# Changes to an antibody Fv against a cupin domain-containing protein

The target was a cupin domain-containing protein from Halobacteria: MAEDFAVVDLEDIDQESFPESGLLHRKLTHALGCTELRVNSITLEPGQATAPHAHERQEEVYVALDGGHVQIGESIHDVAPGGVVRIGPDPTRSIRNESTDTLQTWLLFGAPPVGTIEDFGEYTMPDG

The starting antibody Fv, with each chain numbered sequentially, was: VH: EVQLVESGGGLVQPGGSLRLSCAASGFTFSDALMNWVRQAPGKGLEWVGQIRSKAYDYTTHYAESVKGRFTISRDDSKNSLYLQMNSLKTEDTAVYYCARLQEENDELYLYWGQGTTVTVSS VL: DIVMTQTPLSLSVTPGQPASISCKSSQSVVFGDFFIGMNWVLQKPGQSPQRLIYEIIKRESGVPDRFSGSGSGTDFTLKISRVEAEDVGVYYCMQIKFGLTFGQGTKLEIK

Structure prediction before any mutation:
Amino acid sequence: MAEDFAVVDLEDIDQESFPESGLLHRKLTHALGCTELRVNSITLEPGQATAPHAHERQEEVYVALDGGHVQIGESIHDVAPGGVVRIGPDPTRSIRNESTDTLQTWLLFGAPPVGTIEDFGEYTMPDG
Amino acid sequence: EVQLVESGGGLVQPGGSLRLSCAASGFTFSDALMNWVRQAPGKGLEWVGQIRSKAYDYTTHYAESVKGRFTISRDDSKNSLYLQMNSLKTEDTAVYYCARLQEENDELYLYWGQGTTVTVSS
Amino acid sequence: DIVMTQTPLSLSVTPGQPASISCKSSQSVVFGDFFIGMNWVLQKPGQSPQRLIYEIIKRESGVPDRFSGSGSGTDFTLKISRVEAEDVGVYYCMQIKFGLTFGQGTKLEIK
Repeated sequence: MAEDFAVVDLEDIDQESFPESGLLHRKLTHALGCTELRVNSITLEPGQATAPHAHERQEEVYVALDGGHVQIGESIHDVAPGGVVRIGPDPTRSIRNESTDTLQTWLLFGAPPVGTIEDFGEYTMPDG
Repeated sequence: EVQLVESGGGLVQPGGSLRLSCAASGFTFSDALMNWVRQAPGKGLEWVGQIRSKAYDYTTHYAESVKGRFTISRDDSKNSLYLQMNSLKTEDTAVYYCARLQEENDELYLYWGQGTTVTVSS
Repeated sequence: DIVMTQTPLSLSVTPGQPASISCKSSQSVVFGDFFIGMNWVLQKPGQSPQRLIYEIIKRESGVPDRFSGSGSGTDFTLKISRVEAEDVGVYYCMQIKFGLTFGQGTKLEIK
């Protein structure tokens, strides 16, 4: 970026599909030029959910643009459209679309921007 | 243009030592996760070890087959990666490649050098 | 730690025909949706290895679309829809989660 800011519309960012889950996502970190944050969006089709996971150091903030549900540990939370969720590194988290016919998009923010190829243990799953 | 150029290979007797170098250019070497990979004659590719960037305190990891005998180091001011090989065995005979892994824009980049040949023989 | 097992270890293919290579890892090399450590590498005769496919399905720049990757968890496949003479070489699956671990290699030859 030639300037110390960026403005993007989600519609202008390439939407990709994760190879295993099929979840639709957009990589916003680079599009925004972030150095201290990781920023992504995920769009869930009805019945989809992200893989449950946790972090070693990364604090996350999720914004439910269309509303949705998030499982944190053993409890499930209903999040209104525009609702905001902060999750520390330790709890296992998974966002999910409990609807039958509505796409749900979430913005996902994480800091510090860890979980790179030099720090794979930072991102953890329940069984490993 | 990314370039990785290995050097220092040669003929050495069993029990001997040899030091390999890899000169890097065309990328930010100090951010890269650097690896050594080898290929014995007529065999497949075998990972030897890696060294993390300065941000991760240059920590190293090794394949079990070389642990205790090989040492990976780097000098970021010279854009150089090194492999010190001690107590060499005939099974260490291989072409040794320097390999760069680097994450940029949430994409992983992987580049290889041309290799340098080490022959461990009486 | 992670073992990558390829099948077959060699292929002899008539030009224009398809080829398929299987790779199985002893542990998952996919960590959630945000880390996907499965790659395919080609070593042409007399050359250094070059990556063809990363993140299971993504082609490197300049790789023809006749190459495709698929799979999930521990089971992965590389397909070439129409083999050409330039495709000869040894194909390796490779994981990058815990060091760089390679399969045994699959040698592709033209009949």

All structures and effects on binding described here were computed predictions, not measurements.

## Trial 1: heavy-chain R52F and light-chain F35Y

Heavy-chain R52F with light-chain F35Y was predicted to improve binding over the starting design. In CDR-H2, arginine had hydrogen-bonded to the backbone of target E118, whereas phenylalanine rested against that residue. In CDR-L1, the ring at position 35 acquired a hydroxyl and shifted from target I117 and F120 to G115. Either change could have supplied the gain. This variant became the reference, the best design so far and the basis for further changes.

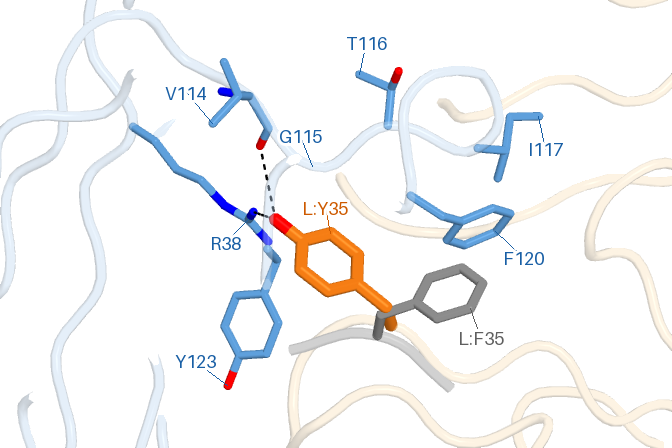
Light-chain F35Y near target G115, I117 and F120, with the old side chain gray, the new one orange and target residues blue. In every panel, a dashed line is a polar contact in that particular model; the discussion ignores those that don't recur across predictions.

## Trial 2: heavy-chain L33F and F52H

With heavy-chain L33F and F52H, the modelled interface deteriorated sharply, and the reference was kept. L33 in CDR-H1 had lain against target I117 and E118, and F52 had also touched E118. The variant could not be placed reliably, leaving its contacts unknown. A larger ring at position 33 may have crowded this patch, although the more polar histidine could also have contributed.

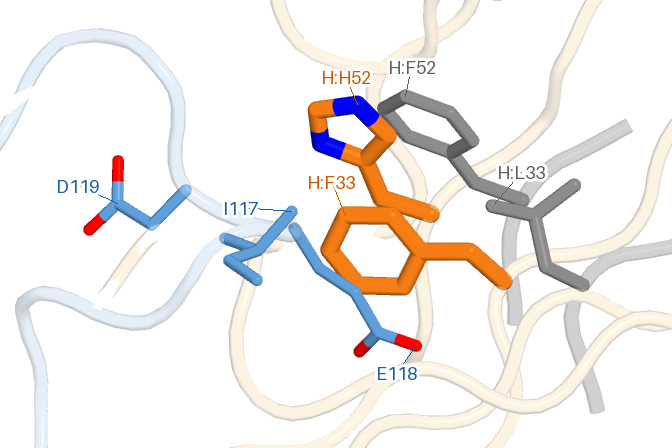
Heavy-chain L33F and F52H beside target I117, E118 and D119.

## Trial 3: heavy-chain S53Y and light-chain D33Y

Combining heavy-chain S53Y and light-chain D33Y was predicted to be deleterious, so neither was retained. The CDR-H2 serine had hydrogen-bonded to target E118 through its backbone and side chain. The CDR-L1 aspartate had touched target F18 and hydrogen-bonded to target S21. No dependable binding mode emerged, but bulky tyrosines plausibly could not reproduce such short-range polar contacts.

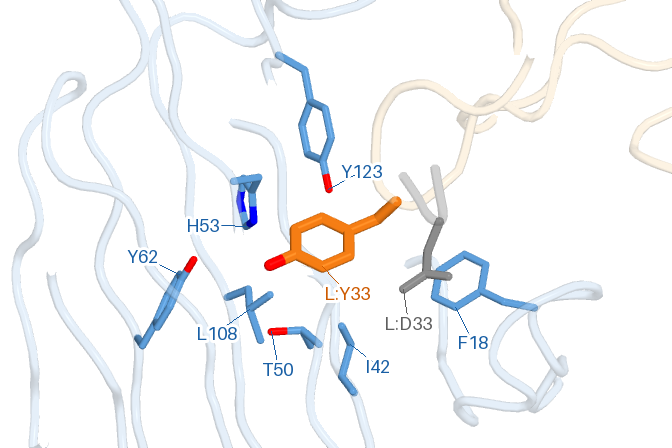
Light-chain D33Y with target F18, H53 and Y123.

## Trial 4: heavy-chain Y56E and light-chain I36T

Heavy-chain Y56E and light-chain I36T were predicted to impair binding severely and were dropped. In CDR-H2, Y56 had hydrogen-bonded to target T116 and leaned on E118 and D119, while I36 in CDR-L1 had contacted target P19. The variant's placement was uncertain. Glutamate may have been repelled by the acidic target loop, and threonine offered less nonpolar surface than isoleucine.

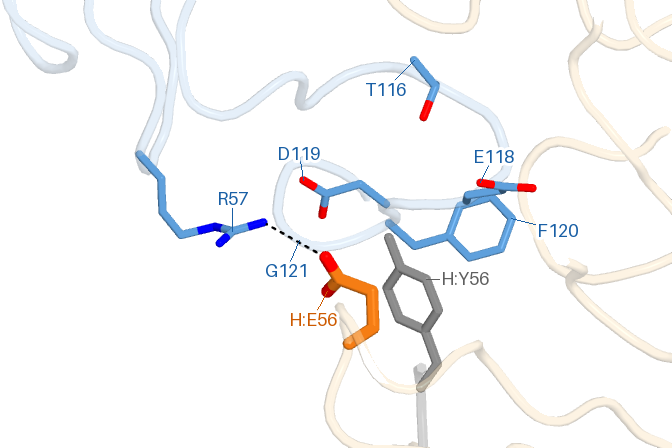
Heavy-chain Y56E near target T116, E118 and D119.

## Trial 5: heavy-chain L108I and light-chain F31M

After heavy-chain L108I and light-chain F31M, the modelled interface improved greatly, making this the new reference. Position 108 in CDR-H3 stayed against target I117. In CDR-L1, phenylalanine had contacted target F120, whereas the flexible methionine lay along T116 and I117.

Heavy-chain E103 gained a salt bridge to target R38 and a hydrogen bond to target T116, and heavy-chain Y56 bonded to the backbone of target G115. Losses included the salt bridge from heavy-chain E107 to target K27. The benefit may have come from a broader resettling around the target loop, with neither change tested alone.

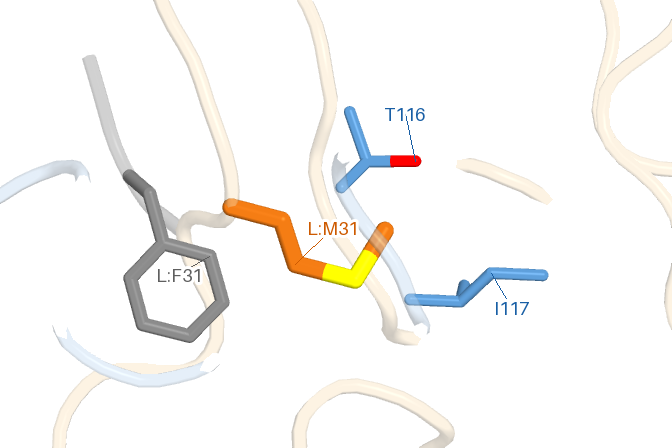
Light-chain F31M beside target T116 and I117, with the old binder superimposed on the new pose.

## Trial 6: heavy-chain D106E and light-chain S28R

Heavy-chain D106E paired with light-chain S28R was predicted to impair binding, and the reference stood. The CDR-H3 aspartate had touched target K27 and H30 and bonded to the H30 backbone. The longer glutamate kept K27 but exchanged H30 for a salt bridge with target R38. In CDR-L1, arginine replaced a marginal serine and paired with target E20. Meanwhile, the hydrogen bonds from heavy-chain Y56 and E103 to target G115 and T116 disappeared, a cost the new salt bridges apparently did not repay.

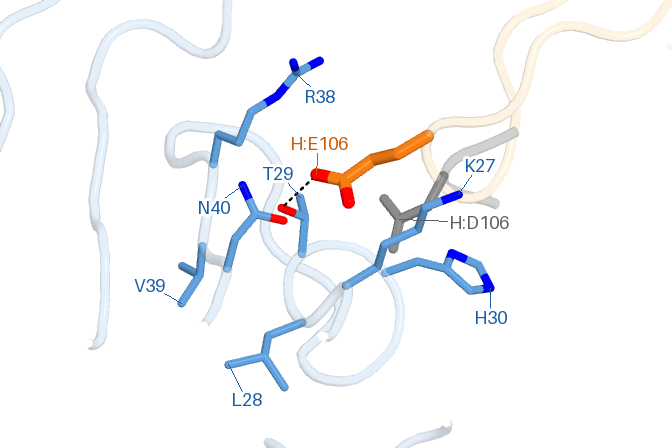
Heavy-chain D106E among target K27, H30 and R38.

## Trial 7: heavy-chain L33F and light-chain G32L

Heavy-chain L33F with light-chain G32L was predicted to be strongly deleterious and was discarded. The heavy-chain leucine had sat against target I117 and E118, while the CDR-L1 glycine had only grazed target Y123. The new complex was too uncertain to read. Another large setback involving L33F suggested a poor fit for the ring, though losing glycine's backbone freedom might also have mattered.

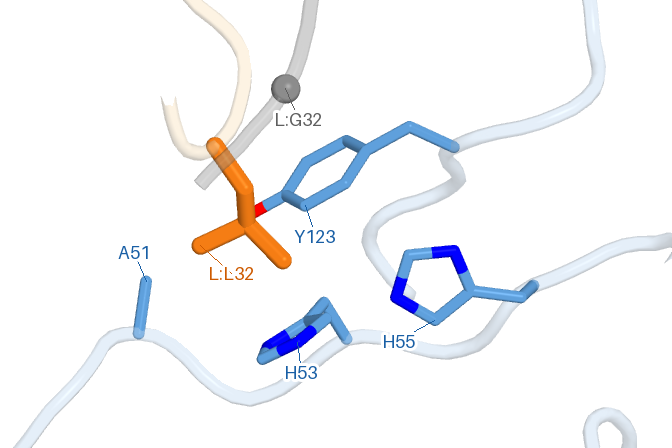
Light-chain G32L near target H53, H55 and Y123, with the variant superimposed on the earlier design's pose.

## Trial 8: heavy-chain F52R, light-chain D33P and I36S

Together, heavy-chain F52R and light-chain D33P and I36S were predicted to be beneficial, and all entered the reference. Arginine restored the hydrogen bond to the target E118 backbone. Light-chain D33 had bonded to target H53 but sat near the like charge of target E60; proline instead met target Y123. Serine kept the contact that isoleucine had made with target F18, and heavy-chain Y56 gained a hydrogen bond to target D119.

Relief of repulsion and a stiffer CDR-L1 were plausible explanations. Since opposite swaps at heavy-chain position 52 had each accompanied a gain, arginine could not be ranked above phenylalanine.

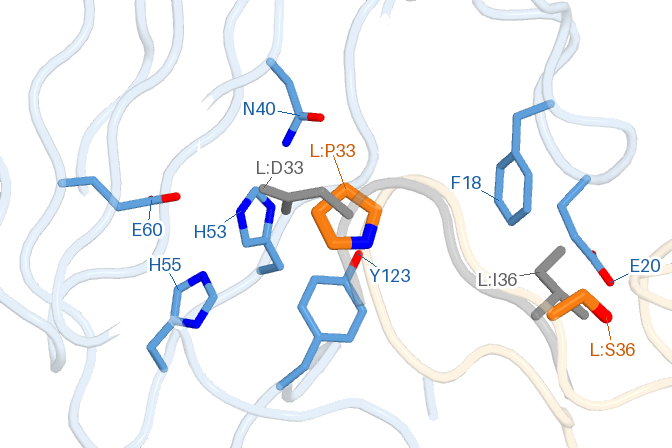
Light-chain D33P and I36S with target F18, H53, E60 and Y123.

## Trial 9: heavy-chain S53G and E103R

Heavy-chain S53G and E103R made the modelled interface deteriorate markedly, leaving the reference in place. Glycine lost serine's hydrogen bonds to target E118. In CDR-H3, the charge reversal replaced a salt bridge to target R38 with a close approach of positive charges, and the bond to target T116 vanished. The new arginine reached target E118 and the P113 backbone, but this seemingly fell well short of compensating.

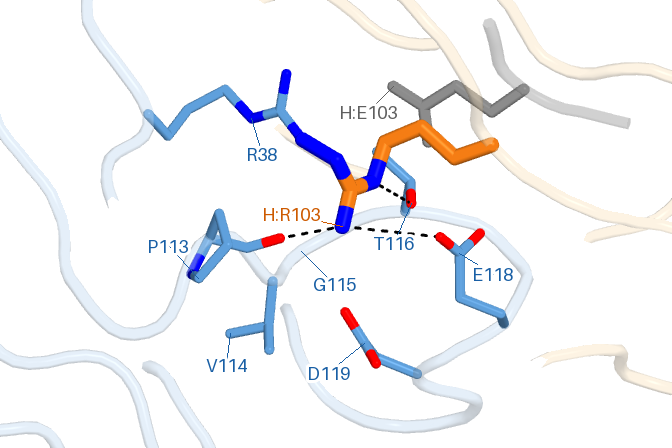
Heavy-chain E103R near target R38, P113, T116 and E118.

## Trial 10: heavy-chain L101I and light-chain F98R

Heavy-chain L101I and light-chain F98R were predicted to impair binding and were not kept. In CDR-H3, isoleucine made fuller contact with target I117 than leucine had. In CDR-L3, phenylalanine had rested on target F120, whereas arginine found no stable partner. Light-chain V30, M31 and F34 also lost contacts, so the cost may have been spread across the interface.

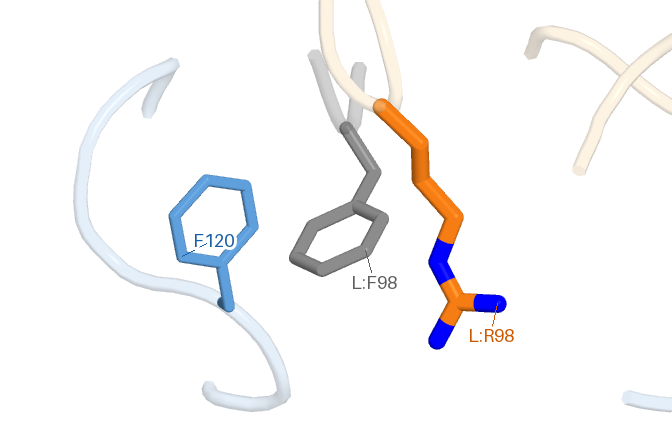
Light-chain F98R and target F120.

## Trial 11: light-chain S36A and K97N

Light-chain S36A and K97N were predicted to be highly deleterious, so the reference was unchanged. Alanine still touched target F18, and asparagine in CDR-L3 still touched target F120, so local contacts did not explain the drop. An indirect effect was possible: heavy-chain E103 lost its hydrogen bond to target T116, light-chain M31 left that residue, and the light-chain F34 backbone lost its bond to target K27.

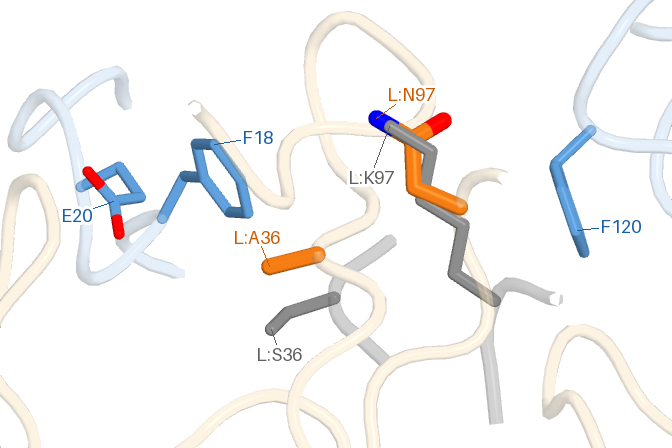
Light-chain K97N and S36A with target F18, E20 and F120.

## Trial 12: heavy-chain R52N and light-chain S36A

With heavy-chain R52N and light-chain S36A, the modelled interface deteriorated, and both were set aside. Asparagine preserved the bond to the target E118 backbone, and alanine remained against target F18. However, heavy-chain L33 and S53 lost their hold on target E118, which now lay near the like charge of heavy-chain E103. That disruption could explain the result, although S36A had also featured in the preceding decline.

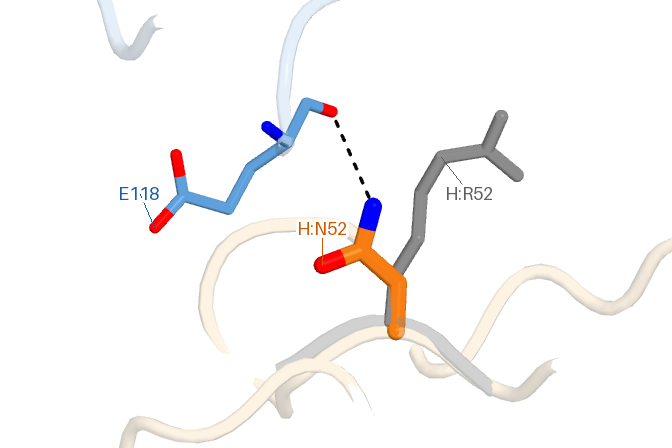
Heavy-chain R52N beside target E118.

## Trial 13: heavy-chain L101V and light-chain S28D

Heavy-chain L101V plus light-chain S28D was predicted to be deleterious and was not carried forward. Valine engaged target I117 more than leucine had, while aspartate, like serine, only brushed target M125. Heavy-chain Y56 lost its hydrogen bond to target D119. Valine and isoleucine both branch next to the backbone, which may have suited position 101 poorly, but neither was tested alone.

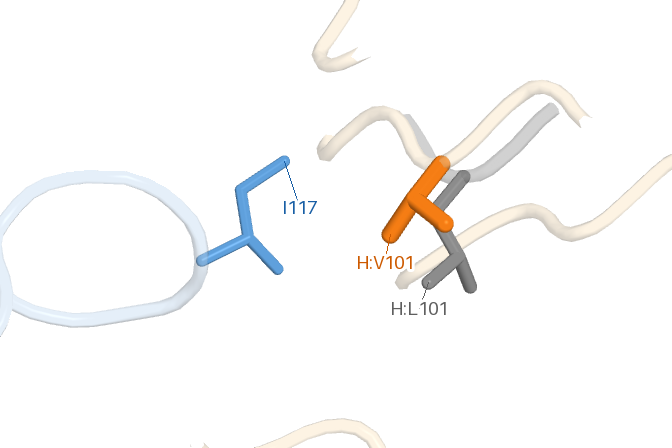
Heavy-chain L101V beside target I117.

## Trial 14: light-chain K97L and F98R

Light-chain K97L and F98R were predicted to be roughly neutral, and the reference was retained. Both CDR-L3 positions contacted target F120 before and after, perhaps because the hydrocarbon stretches of lysine and arginine can serve as nonpolar surface. F98R was thus tolerated in this pairing, which cautioned against blaming it alone for trial 10.

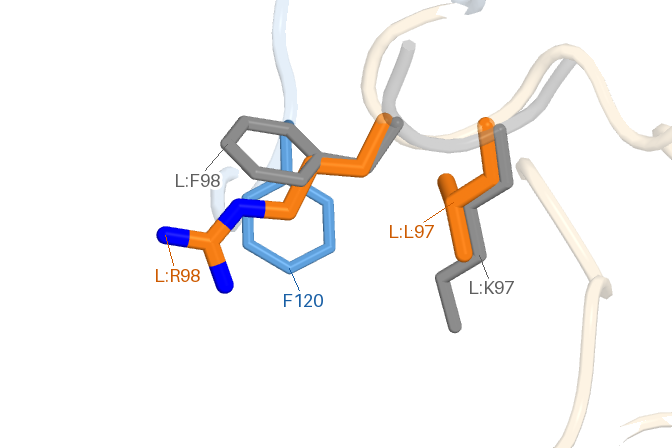
Light-chain K97L and F98R near target F120.

## Trial 15: heavy-chain L33R and light-chain I57G

Heavy-chain L33R and light-chain I57G were predicted to impair binding greatly, and neither was adopted. Arginine kept leucine's contact with target I117 and added hydrogen bonds to I117 and E118, but heavy-chain S53 lost its bonds to target E118. In CDR-L2, glycine removed the side chain that had covered target P19. Either loss could have outweighed the new bonds.

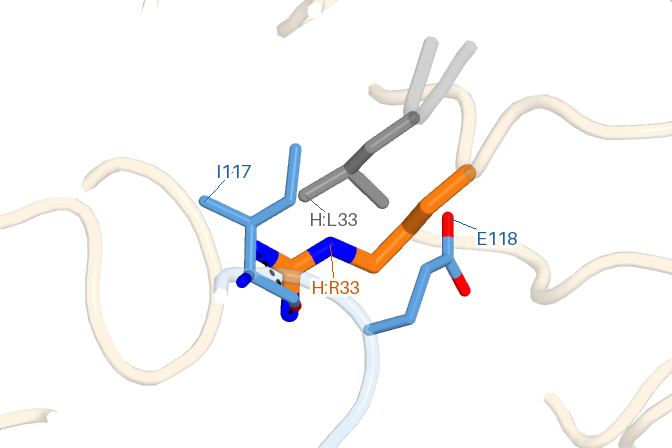
Heavy-chain L33R with target I117 and E118.

## The final design and what the target favored

The best design was the reference from trial 8, predicted to bind far better than the start. It carried heavy-chain L108I and light-chain F31M, D33P, F35Y and I36S, with heavy-chain position 52 back at arginine.

Its sequence was: VH: EVQLVESGGGLVQPGGSLRLSCAASGFTFSDALMNWVRQAPGKGLEWVGQIRSKAYDYTTHYAESVKGRFTISRDDSKNSLYLQMNSLKTEDTAVYYCARLQEENDEIYLYWGQGTTVTVSS VL: DIVMTQTPLSLSVTPGQPASISCKSSQSVVMGPFYSGMNWVLQKPGQSPQRLIYEIIKRESGVPDRFSGSGSGTDFTLKISRVEAEDVGVYYCMQIKFGLTFGQGTKLEIK

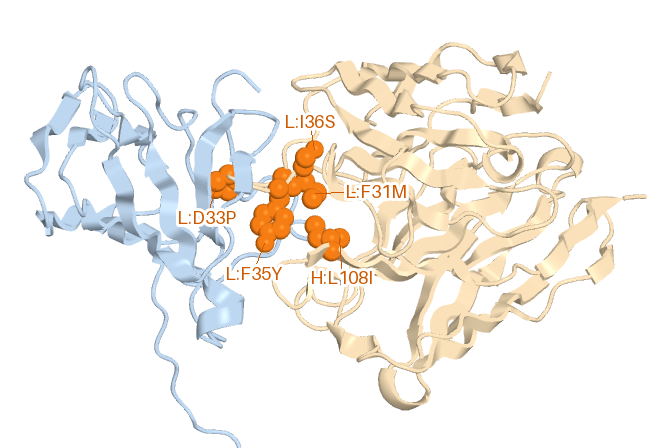
The whole final complex, with the target pale blue, the binder pale orange and side chains that differ from the start as orange spheres.

The predictions favored a close fit around the target loop from T116 to F120. Aliphatic or flexible nonpolar side chains at heavy-chain L33 and I108 and light-chain M31 and I96 surrounded target I117. Heavy-chain R52, the small hydroxyl-bearing S53 and the aromatic Y56 supplied hydrogen bonds to target E118 and D119. An acid at heavy-chain 103 complemented target R38, assisted by light-chain Y35, while the short polar heavy-chain N105 and D106 held target H30.

Elsewhere, the favored design used uncharged light-chain P33 and S36 against target Y123 and F18, aromatic light-chain F34 against target I42 and L108, and nonpolar light-chain I56 and I57 over target P19. Light-chain 97 and 98 accepted more than one pair of sizeable side chains against target F120.

Although changes were always tested in combination, the predictions argued against larger residues at heavy-chain 33, replacing heavy-chain S53, an acid at heavy-chain 56, a base at heavy-chain 103, branching near the backbone at heavy-chain 101, and alanine at light-chain 36. They favored preserving the hydrogen bonds around target T116 and E118 over adding salt bridges at their expense.